# A minibinder against a Chryseobacterium DUF892 family protein

Target, a DUF892 family protein from Chryseobacterium: MITKTTNNNTPHQIGSMTKSFPVKKNEVKNPYLYSFFITSLNIIYFAENDIVNFLEYMGKATVAEELREVLECQQLKAKKQVSHLKRIFKLLDEKPEKIESEFIKDILKENDKIMDSTERGSVKRDASFIIATQKILQYKMTTYKGLTELALTVGQDRVANLLEKILDVEKIYKY

Starting binder: MFSTSEALNRILFRILRAAIEHDAGGESTKELIEMVADFYAEFGFLKLYASDDEEEEEERRRR

Predicted starting complex, target first:
């Protein structure tokens, strides 16, 4: 048995050991998980844009002043999240690619049915707006918590910090 | 600090209580009750008020 020696890993020499030897150009940890992370970012990015438009729509449709104020404040948050997600895509050097959120699609479809069967100012319409917004809020919180963990797992600590700031904004009623 | 979800829930139950006071047996009041009940049944909404539950328990204990 050999006395312990310093163990030198032989450095790979690109110029003399090419072709059949795998060369790692970057050390992406778990490329499949990274792809899922990017997919999930795309889904929430386009969902936030839909949410901005939907909150504006509901705010204009309600006659209840208190409800409109809450919806307007939440719309401002959604606009901030769109901006934060744009910065995240730039940090990752990734271009946003539209992927539809089935959850948001279903929320918008349910709203269309309510609008067809209610009148402006009805309490049923306002209750449905509140319920739709509650579902959206829970969806966003769950999604950003998961994205933060995914970012940490794939070694994107700067992105995880930005996602945590998104979560902090979502917890506050007023900005 | 309170959340947007807390603000929305206060509005929702204000609407519901007003409807019950106005016409507890009315068809639109029944529909509203069912809509709210369906939402809570589907989403387990009570978890959103865990911190408020703590305050409510303390107030109950005072009396």
């Amino acid at each position: 048995m050999i006395t312990k020696t310093t163990n030198n890993n032989t450095p790979h020499q690109i110029g003399s050991m090419t072709k059949s030897f795998p060369v790692k150009k970057n050390e992406v940890k778990n490329p499949y998980l990274y792809s899922f992370f990017i997919t999930s970012l795309n889904i929430i990015y386009f969902a936030e844009n839909d949410i901005v438009n939907f909150l504006e729509y509901m705010g204009k449709a309600t006659v209840a002043e208190e409800l409109r104020e809450v919806l307007e404040c939440q719309q401002l948050k959604a606009k901030k999240q769109v901006s934060h997600l744009k910065r995240i895509f730039k940090l990752l050097d990734e271009k946003p690619e539209k992927i539809e959120s089935e959850f948001i699609k279903d929320i918008l479809k349910e709203n269309d049915k309510i609008m067809d069967s209610t009148e402006r100012g009805s309490v049923k319409r306002d209750a449905s707006f509140i319920i739709a917004t509650q579902k959206i809020l829970q969806y966003k919180m769950t999604t950003y918590k998961g994205l933060t963990e995914l970012a940490l797992t794939v070694g994107q600590d700067r992105v995880a910090n930005l996602l945590e700031k998104i979560l902090d904004v979502e917890k506050i009623y007023k900005y | 600090m309170f959340s947007t979800s807390e603000a929305l829930n206060r509005i929702l139950f204000r609407i519901l209580r007003a409807a019950i006071e106005h016409d507890a047996g009315g068809e639109s009041t029944k529909e509203l009750i069912e809509m709210v009940a369906d939402f809570y049944a589907e989403f387990g909404f009570l978890k959103l008020y865990a911190s408020d539950d703590e305050e409510e328990e303390e107030e109950r204990r005072r009396r």

Every structure and every verdict on binding below came from prediction, and none from measurement.

## The binder's first two helices

The first variant carried p.Ser28Asp in helix 2, where the serine had no lasting contact with the target. The replacement was predicted to be neutral. The aspartate found no partner either, and the starting binder remained the parent sequence.

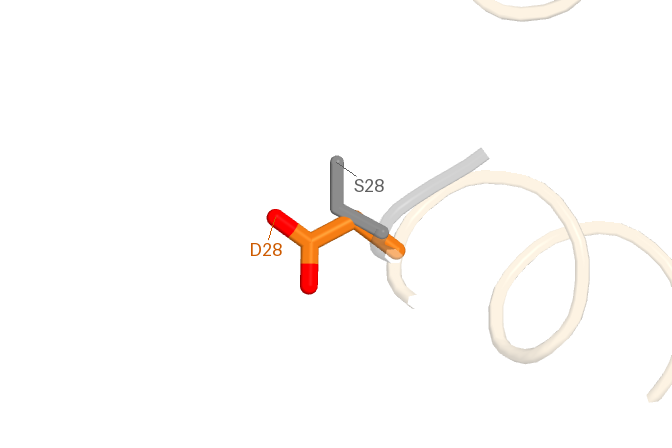
Binder replacement p.Ser28Asp, with the old side chain gray and the new one orange; target residues, blue in the close-ups, are too distant to appear here. In every panel, a dashed line is a polar contact in that particular model; only those that persist from model to model count as bonds in the text.

Next came p.Asn9Ser, p.Leu12Tyr, p.Leu32Phe and p.Tyr49Arg. In helix 1, Asn9 had grazed target Gln134 and Leu12 had rested on target Ala127 and Ile130; Leu32 in helix 2 had brushed target Ala127, while the loop residue Tyr49 lay clear. The result was a large predicted loss. No reliable binding arrangement emerged, so crowding by two new aromatic rings near target Ala127 was only a guess.

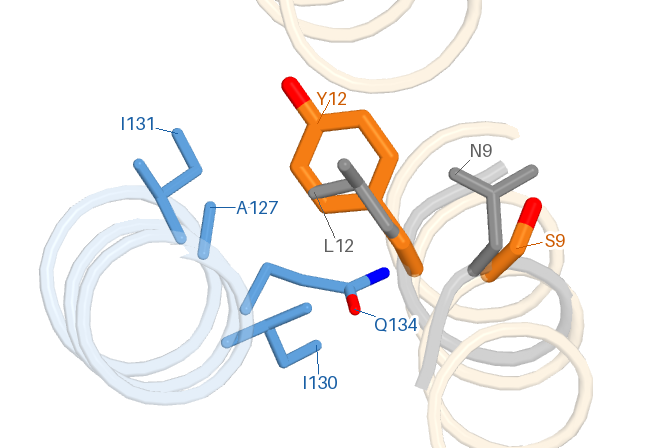
Binder replacements p.Leu12Tyr and p.Asn9Ser with target Ala127, Ile130, Ile131 and Gln134.

Another variant combined p.Thr4Pro, p.Ser5Gln and p.Leu32Ala. Early in helix 1, Thr4 had hydrogen-bonded to target Gln74 and Lys77 and leaned on Leu137, and Ser5 had bonded to target Gln134. Leu32 had only skimmed target Ala127. This variant came out ahead in the prediction and became the parent sequence. Pro4 nestled against target Gln74, Ile172 and Tyr173, while Gln5 bonded to both backbone and side chain of target Gln134 and reached Leu137. Ala32 met target Val123 and Lys124, and binder Ser28 now bonded to their backbone. The smaller alanine may have let helix 2 settle closer, though no replacement was isolated.

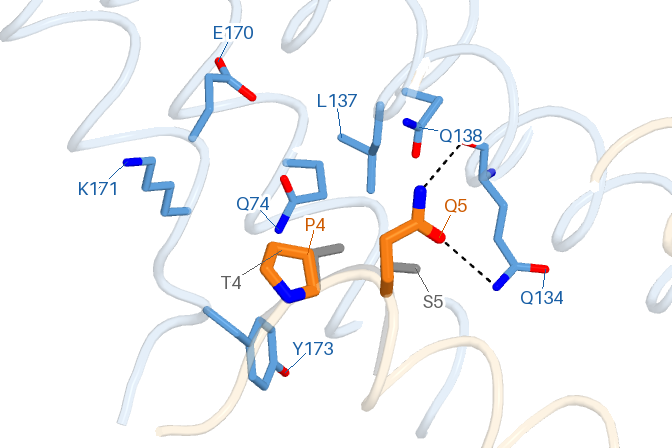
Binder replacements p.Thr4Pro and p.Ser5Gln with target residues including Gln74, Gln134, Leu137 and Tyr173.

## The face around target Ile131

The replacements p.Leu12Ile, p.Phe39Met and p.Tyr49His were tried together. Leu12 had lain on target Ala127 and Ile130, Phe39 in helix 2 had covered target Ile131, Gln134 and Lys135, and Tyr49 had no partner. The variant was a poorer predicted binder. Ile12 kept the leucine's contacts, but Met39 missed target Lys135, and the bonds from the binder's Gln5 side chain to target Gln134 gave way to one from its backbone. A flexible methionine perhaps covered this surface less well than a flat ring.

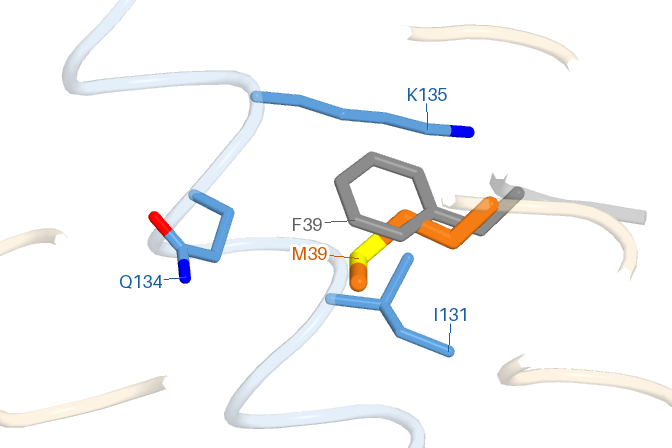
Binder replacement p.Phe39Met with target Ile131, Gln134 and Lys135.

Further along the chain came p.Phe43Met, p.Ser51Tyr and p.Asp52Asn. In this parent sequence, neither Phe43 in helix 2 nor Asp52 in helix 3 touched the target consistently, and Ser51 in the loop only grazed target Gln138. The prediction was essentially unchanged, and the parent sequence stayed. Met43 brushed target Gln138 and the other two lay free, as might be expected at the fringe of an interface.

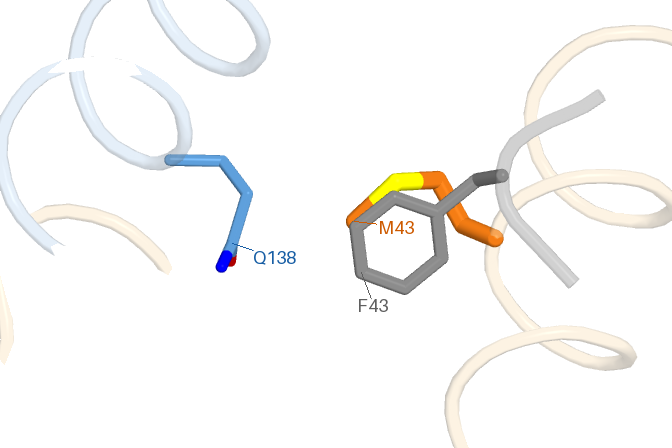
Binder replacement p.Phe43Met with target Gln138.

## Around target Ser122, Val123 and Lys124

The replacement p.Ser28Asp was then made again, now with the serine hydrogen-bonded to the backbone of target Val123 and Lys124. It brought a large predicted gain and was carried forward. Asp28 retained those bonds, added one to target Ser122, and fitted against Ser122 and Val123. A short carboxylate is well suited to capping the exposed backbone amides at the start of a helix, which probably happened on the target here. The earlier neutral result suggested that position 28 first had to be brought within reach.

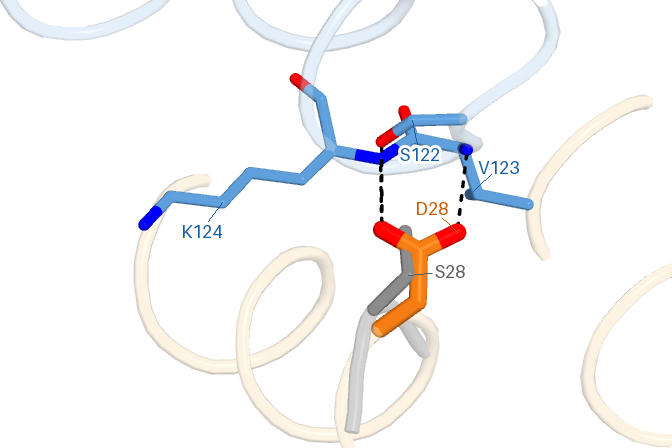
Binder replacement p.Ser28Asp with target Ser122, Val123 and Lys124.

In helix 1, p.Ile15Ala shortened a side chain that had lightly touched target Ala64, Val123, Asp126 and Ile130. This was predicted to be deleterious. Ala15 retained only a glancing contact with target Val123, and the binder's Gln5 side chain lost its bonds to target Gln134. The isoleucine had apparently filled useful space despite its loose contacts.

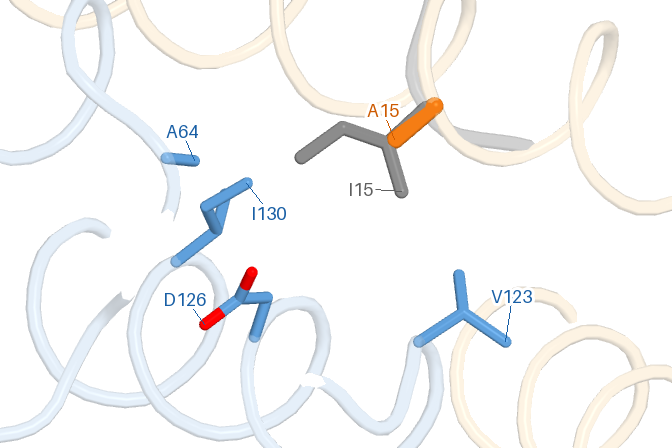
Binder replacement p.Ile15Ala with target Ala64, Val123, Asp126 and Ile130.

With p.Glu31Asp, the change fell on a helix 2 residue that had lain against target Lys124 and formed a salt bridge with it. The variant scored about level with the parent sequence and was not adopted. Asp31 preserved both interactions, presumably because the flexible lysine could reach either acid.

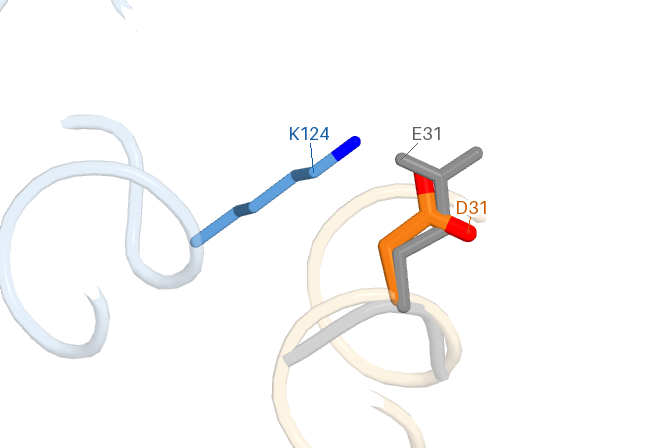
Binder replacement p.Glu31Asp with target Lys124.

## The binder's N-terminal end and target Gln134

The next variant held p.Phe2Ser, p.Gln5Ser, p.Leu16Val and p.Phe43Tyr. Phe2, ahead of helix 1, had rested on target Tyr173 and shared a backbone hydrogen bond with it. Gln5 had engaged target Gln134 and Leu137, Leu16 had grazed target Val123, and Phe43 by now lay on target Lys135. It was inferior by the score. Ser2 kept only the backbone bond, Val16 lost touch, and Tyr43 additionally reached target Gln138. Ser5 still bonded to target Gln134 but no longer reached its backbone or Leu137, a plausible but unisolated cost.

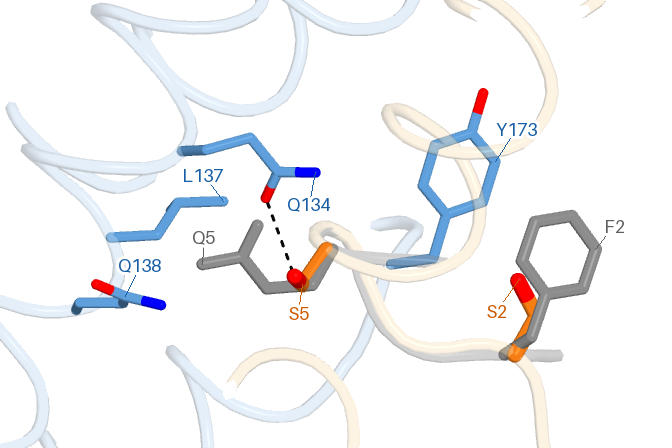
Binder replacements p.Gln5Ser and p.Phe2Ser with target Gln134, Leu137, Gln138 and Tyr173.

A single replacement, p.Leu8Phe, enlarged the helix 1 residue seated among target Val70, Ile130, Thr133 and Gln134. The variant fell behind in the prediction. Phe8 kept those neighbours and spread to target Leu67, Leu71, Gln74 and Leu137, but binder Gln5 lost its hydrogen bonds to target Gln134. The ring was probably too bulky to fit without disturbing the adjacent polar contacts.

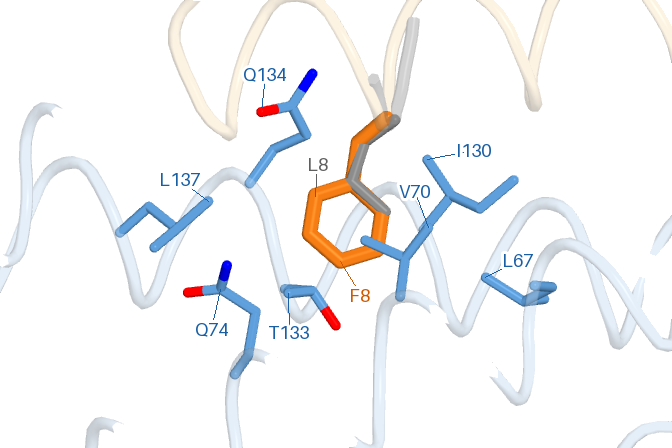
Binder replacement p.Leu8Phe with target residues including Val70, Ile130, Thr133 and Gln134.

Then p.Pro4Asn was combined with p.Phe39Leu, p.Phe43Asn and p.Glu57Asp. Pro4 had sat against target Gln74, Ile172 and Tyr173, Phe39 against target Ile131, Gln134 and Lys135, and Phe43 against that same lysine; Glu57 in helix 3 was free. A large predicted loss followed. Asn4 bonded to target Gln74, Lys77 and the backbone of Glu170, but Leu39 held only target Ile131, and Asn43 and Asp57 touched nothing. The new hydrogen bonds seemingly could not repay the packing lost with the proline and both aromatic rings.

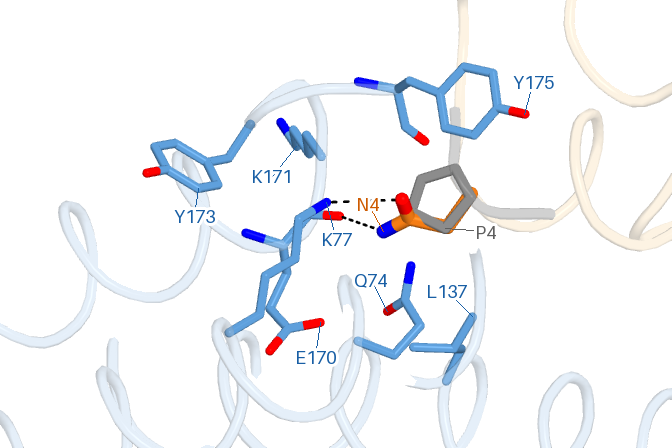
Binder replacement p.Pro4Asn with target residues including Gln74, Lys77, Glu170 and Tyr173.

## Both ends of the binder's helix 2

One variant brought together p.Asp28Glu, p.Phe39Trp and p.Arg61His. Asp28 had bonded to target Ser122 and the backbone of Val123 and Lys124, Phe39 had spanned target Ile131, Gln134 and Lys135, and Arg61 in helix 3 had no partner. The combination was predicted to be deleterious. Glu28 kept the bond to target Ser122 but lost those to the backbone, probably through being too long. Trp39 kept its neighbours and added a bond to target Gln134, although binder Phe43 left target Lys135. His61 stayed clear.

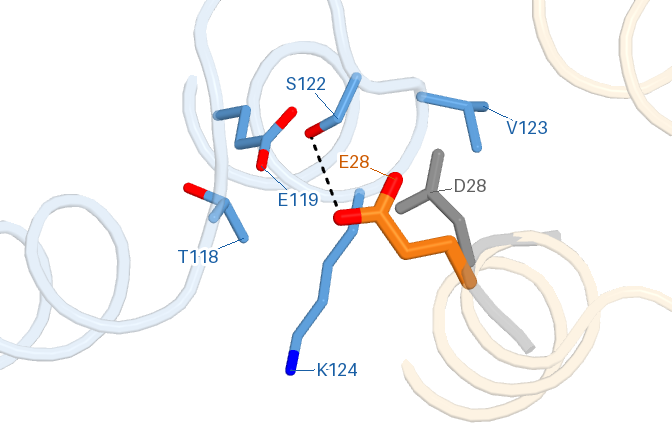
Binder replacement p.Asp28Glu with target residues including Ser122, Val123 and Lys124.

Position 39 changed again in a variant with p.Ala7Glu, p.Phe39Ser, p.Glu57Lys and p.Arg61Lys. Ala7 in helix 1 had touched target Tyr173, Phe39 had covered its usual patch, and the helix 3 residues lay away from the target. This too was a poorer predicted binder. Glu7 still met target Tyr173 and the lysines remained free, but Ser39 reached only target Ile131, which binder Met35 now released. Removing the ring likely left that hydrophobic patch poorly covered.

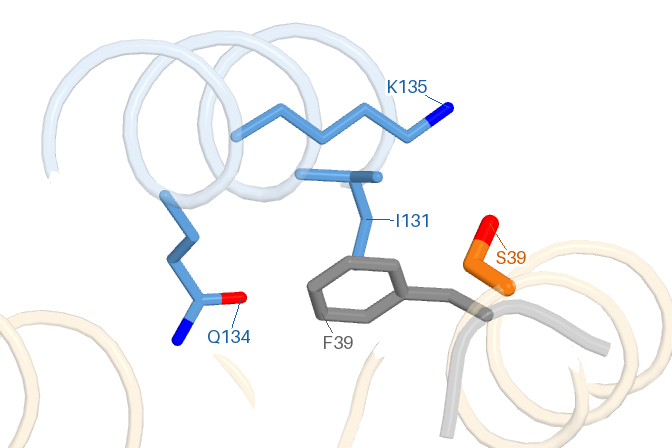
Binder replacement p.Phe39Ser with target Ile131, Gln134 and Lys135.

In the following variant, p.Asp28Glu accompanied p.Phe2Leu, p.Ser3Gly and p.Leu16Tyr. Asp28 had gripped target Ser122 to Lys124, Phe2 had held target Tyr173, Ser3 had skimmed target Lys171 and Tyr173, and Leu16 had brushed target Val123. It came out far behind in the prediction. Glu28 again missed the target backbone, and Leu2 lost the backbone bond to target Tyr173. Gly3 kept only faint contacts, Tyr16 had none, and the binder's Gln5 side chain let go of target Gln134. Loosening both ends of the interface may have explained the size of the loss.

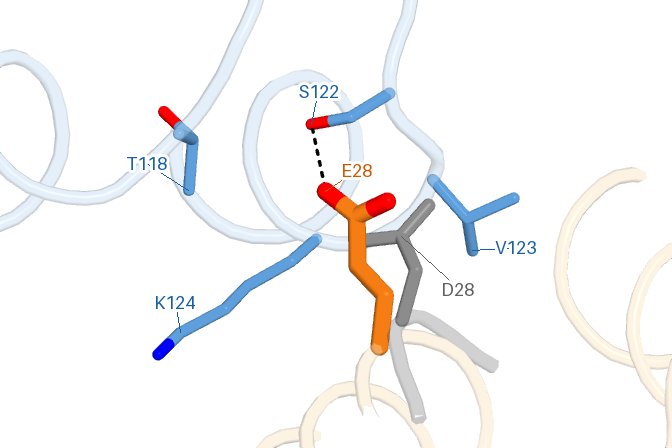
Binder replacement p.Asp28Glu with target Thr118, Ser122, Val123 and Lys124.

## Target Tyr173 and the middle of the interface

The set p.Phe2Met, p.Ala7Val, p.Leu16Val and p.Glu31Asp came next. Phe2 and Ala7 had both lain against target Tyr173, Leu16 had grazed target Val123, and Glu31 had paired with target Lys124. The variant was superior by the score and became the parent sequence. Met2 retained the backbone bond to target Tyr173 without the ring's packing, Val7 met that tyrosine, Val16 lay free, and Asp31 kept the salt bridge. Binder Met35 regained target Ala127. Valine may have covered the tyrosine better than alanine, but the contacts did not clearly explain the gain.

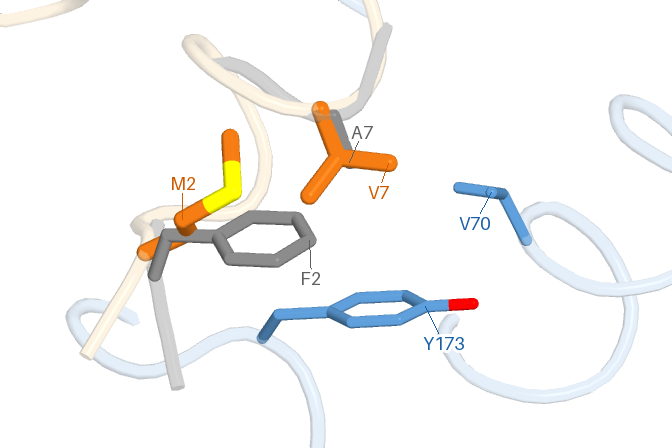
Binder replacements p.Phe2Met and p.Ala7Val with target Val70 and Tyr173.

On this background came p.Gln5Asn, p.Leu8Ser, p.Ile15Val and p.Met35Tyr. Gln5 had bonded to target Gln134, Leu8 had sat among target Val70, Ile130, Thr133 and Gln134, and Ile15 had loosely touched the region around target Val123. Met35 in helix 2 had lain across target Lys124, Ala127, Ser128 and Ile131. The predicted loss was large. Asn5 made no hydrogen bond, Ser8 traded hydrophobic packing for a bond to target Gln134, and Val15 met target Val123. Tyr35 reached target Glu110 and Ile114, while binder Asp28 lost its bonds to target Ser122 and Lys124. Emptying the leucine's seat and disturbing the helix cap probably both contributed.

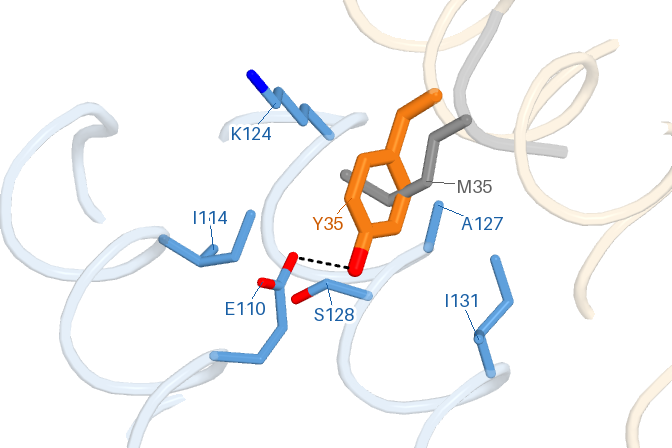
Binder replacement p.Met35Tyr with target residues including Glu110, Ile114, Lys124 and Ile131.

## What the predictions favored

The best design overall was the parent sequence carrying Met2, Pro4, Gln5, Val7, Val16, Asp28, Asp31 and Ala32. It was a far better predicted binder than the start, with a confidently modelled interface.

Final binder: MMSPQEVLNRILFRIVRAAIEHDAGGEDTKDAIEMVADFYAEFGFLKLYASDDEEEEEERRRR

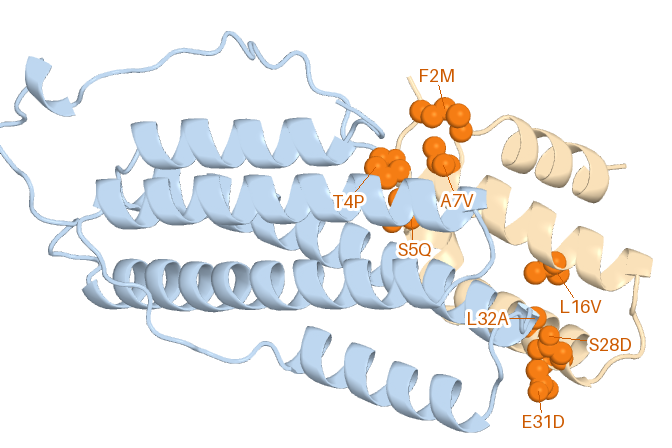
The final complex, with the target pale blue, the binder pale orange and side chains that differ from the start as orange spheres.

The predictions favored a hydrophobic centre laid over target Val70, Ala127, Ile130 and Ile131, supplied by binder Leu8, Ile11, Leu12, Met35 and Phe39. Leucine suited position 8 better than phenylalanine, and position 15 preferred isoleucine to alanine. Every variant that replaced Phe39 fell behind, though each carried other replacements too.

At one end, the clearest preference was for binder Asp28 against target Ser122 to Lys124, seen with a small Ala32 nearby. Either acid served at binder position 31 opposite target Lys124, and binder Arg14 kept its untested salt bridge to target Glu66. At the other end, the favored design placed Pro4 and Val7 against target Tyr173, held that residue's backbone from position 2, and used Gln5 to bond to target Gln134.

The predictions argued against variants that lengthened Asp28, shortened Gln5, or put small polar residues at binder positions 8 and 39. They also gave no reason to add bulk merely for extra contacts, which tended to come at the expense of existing ones.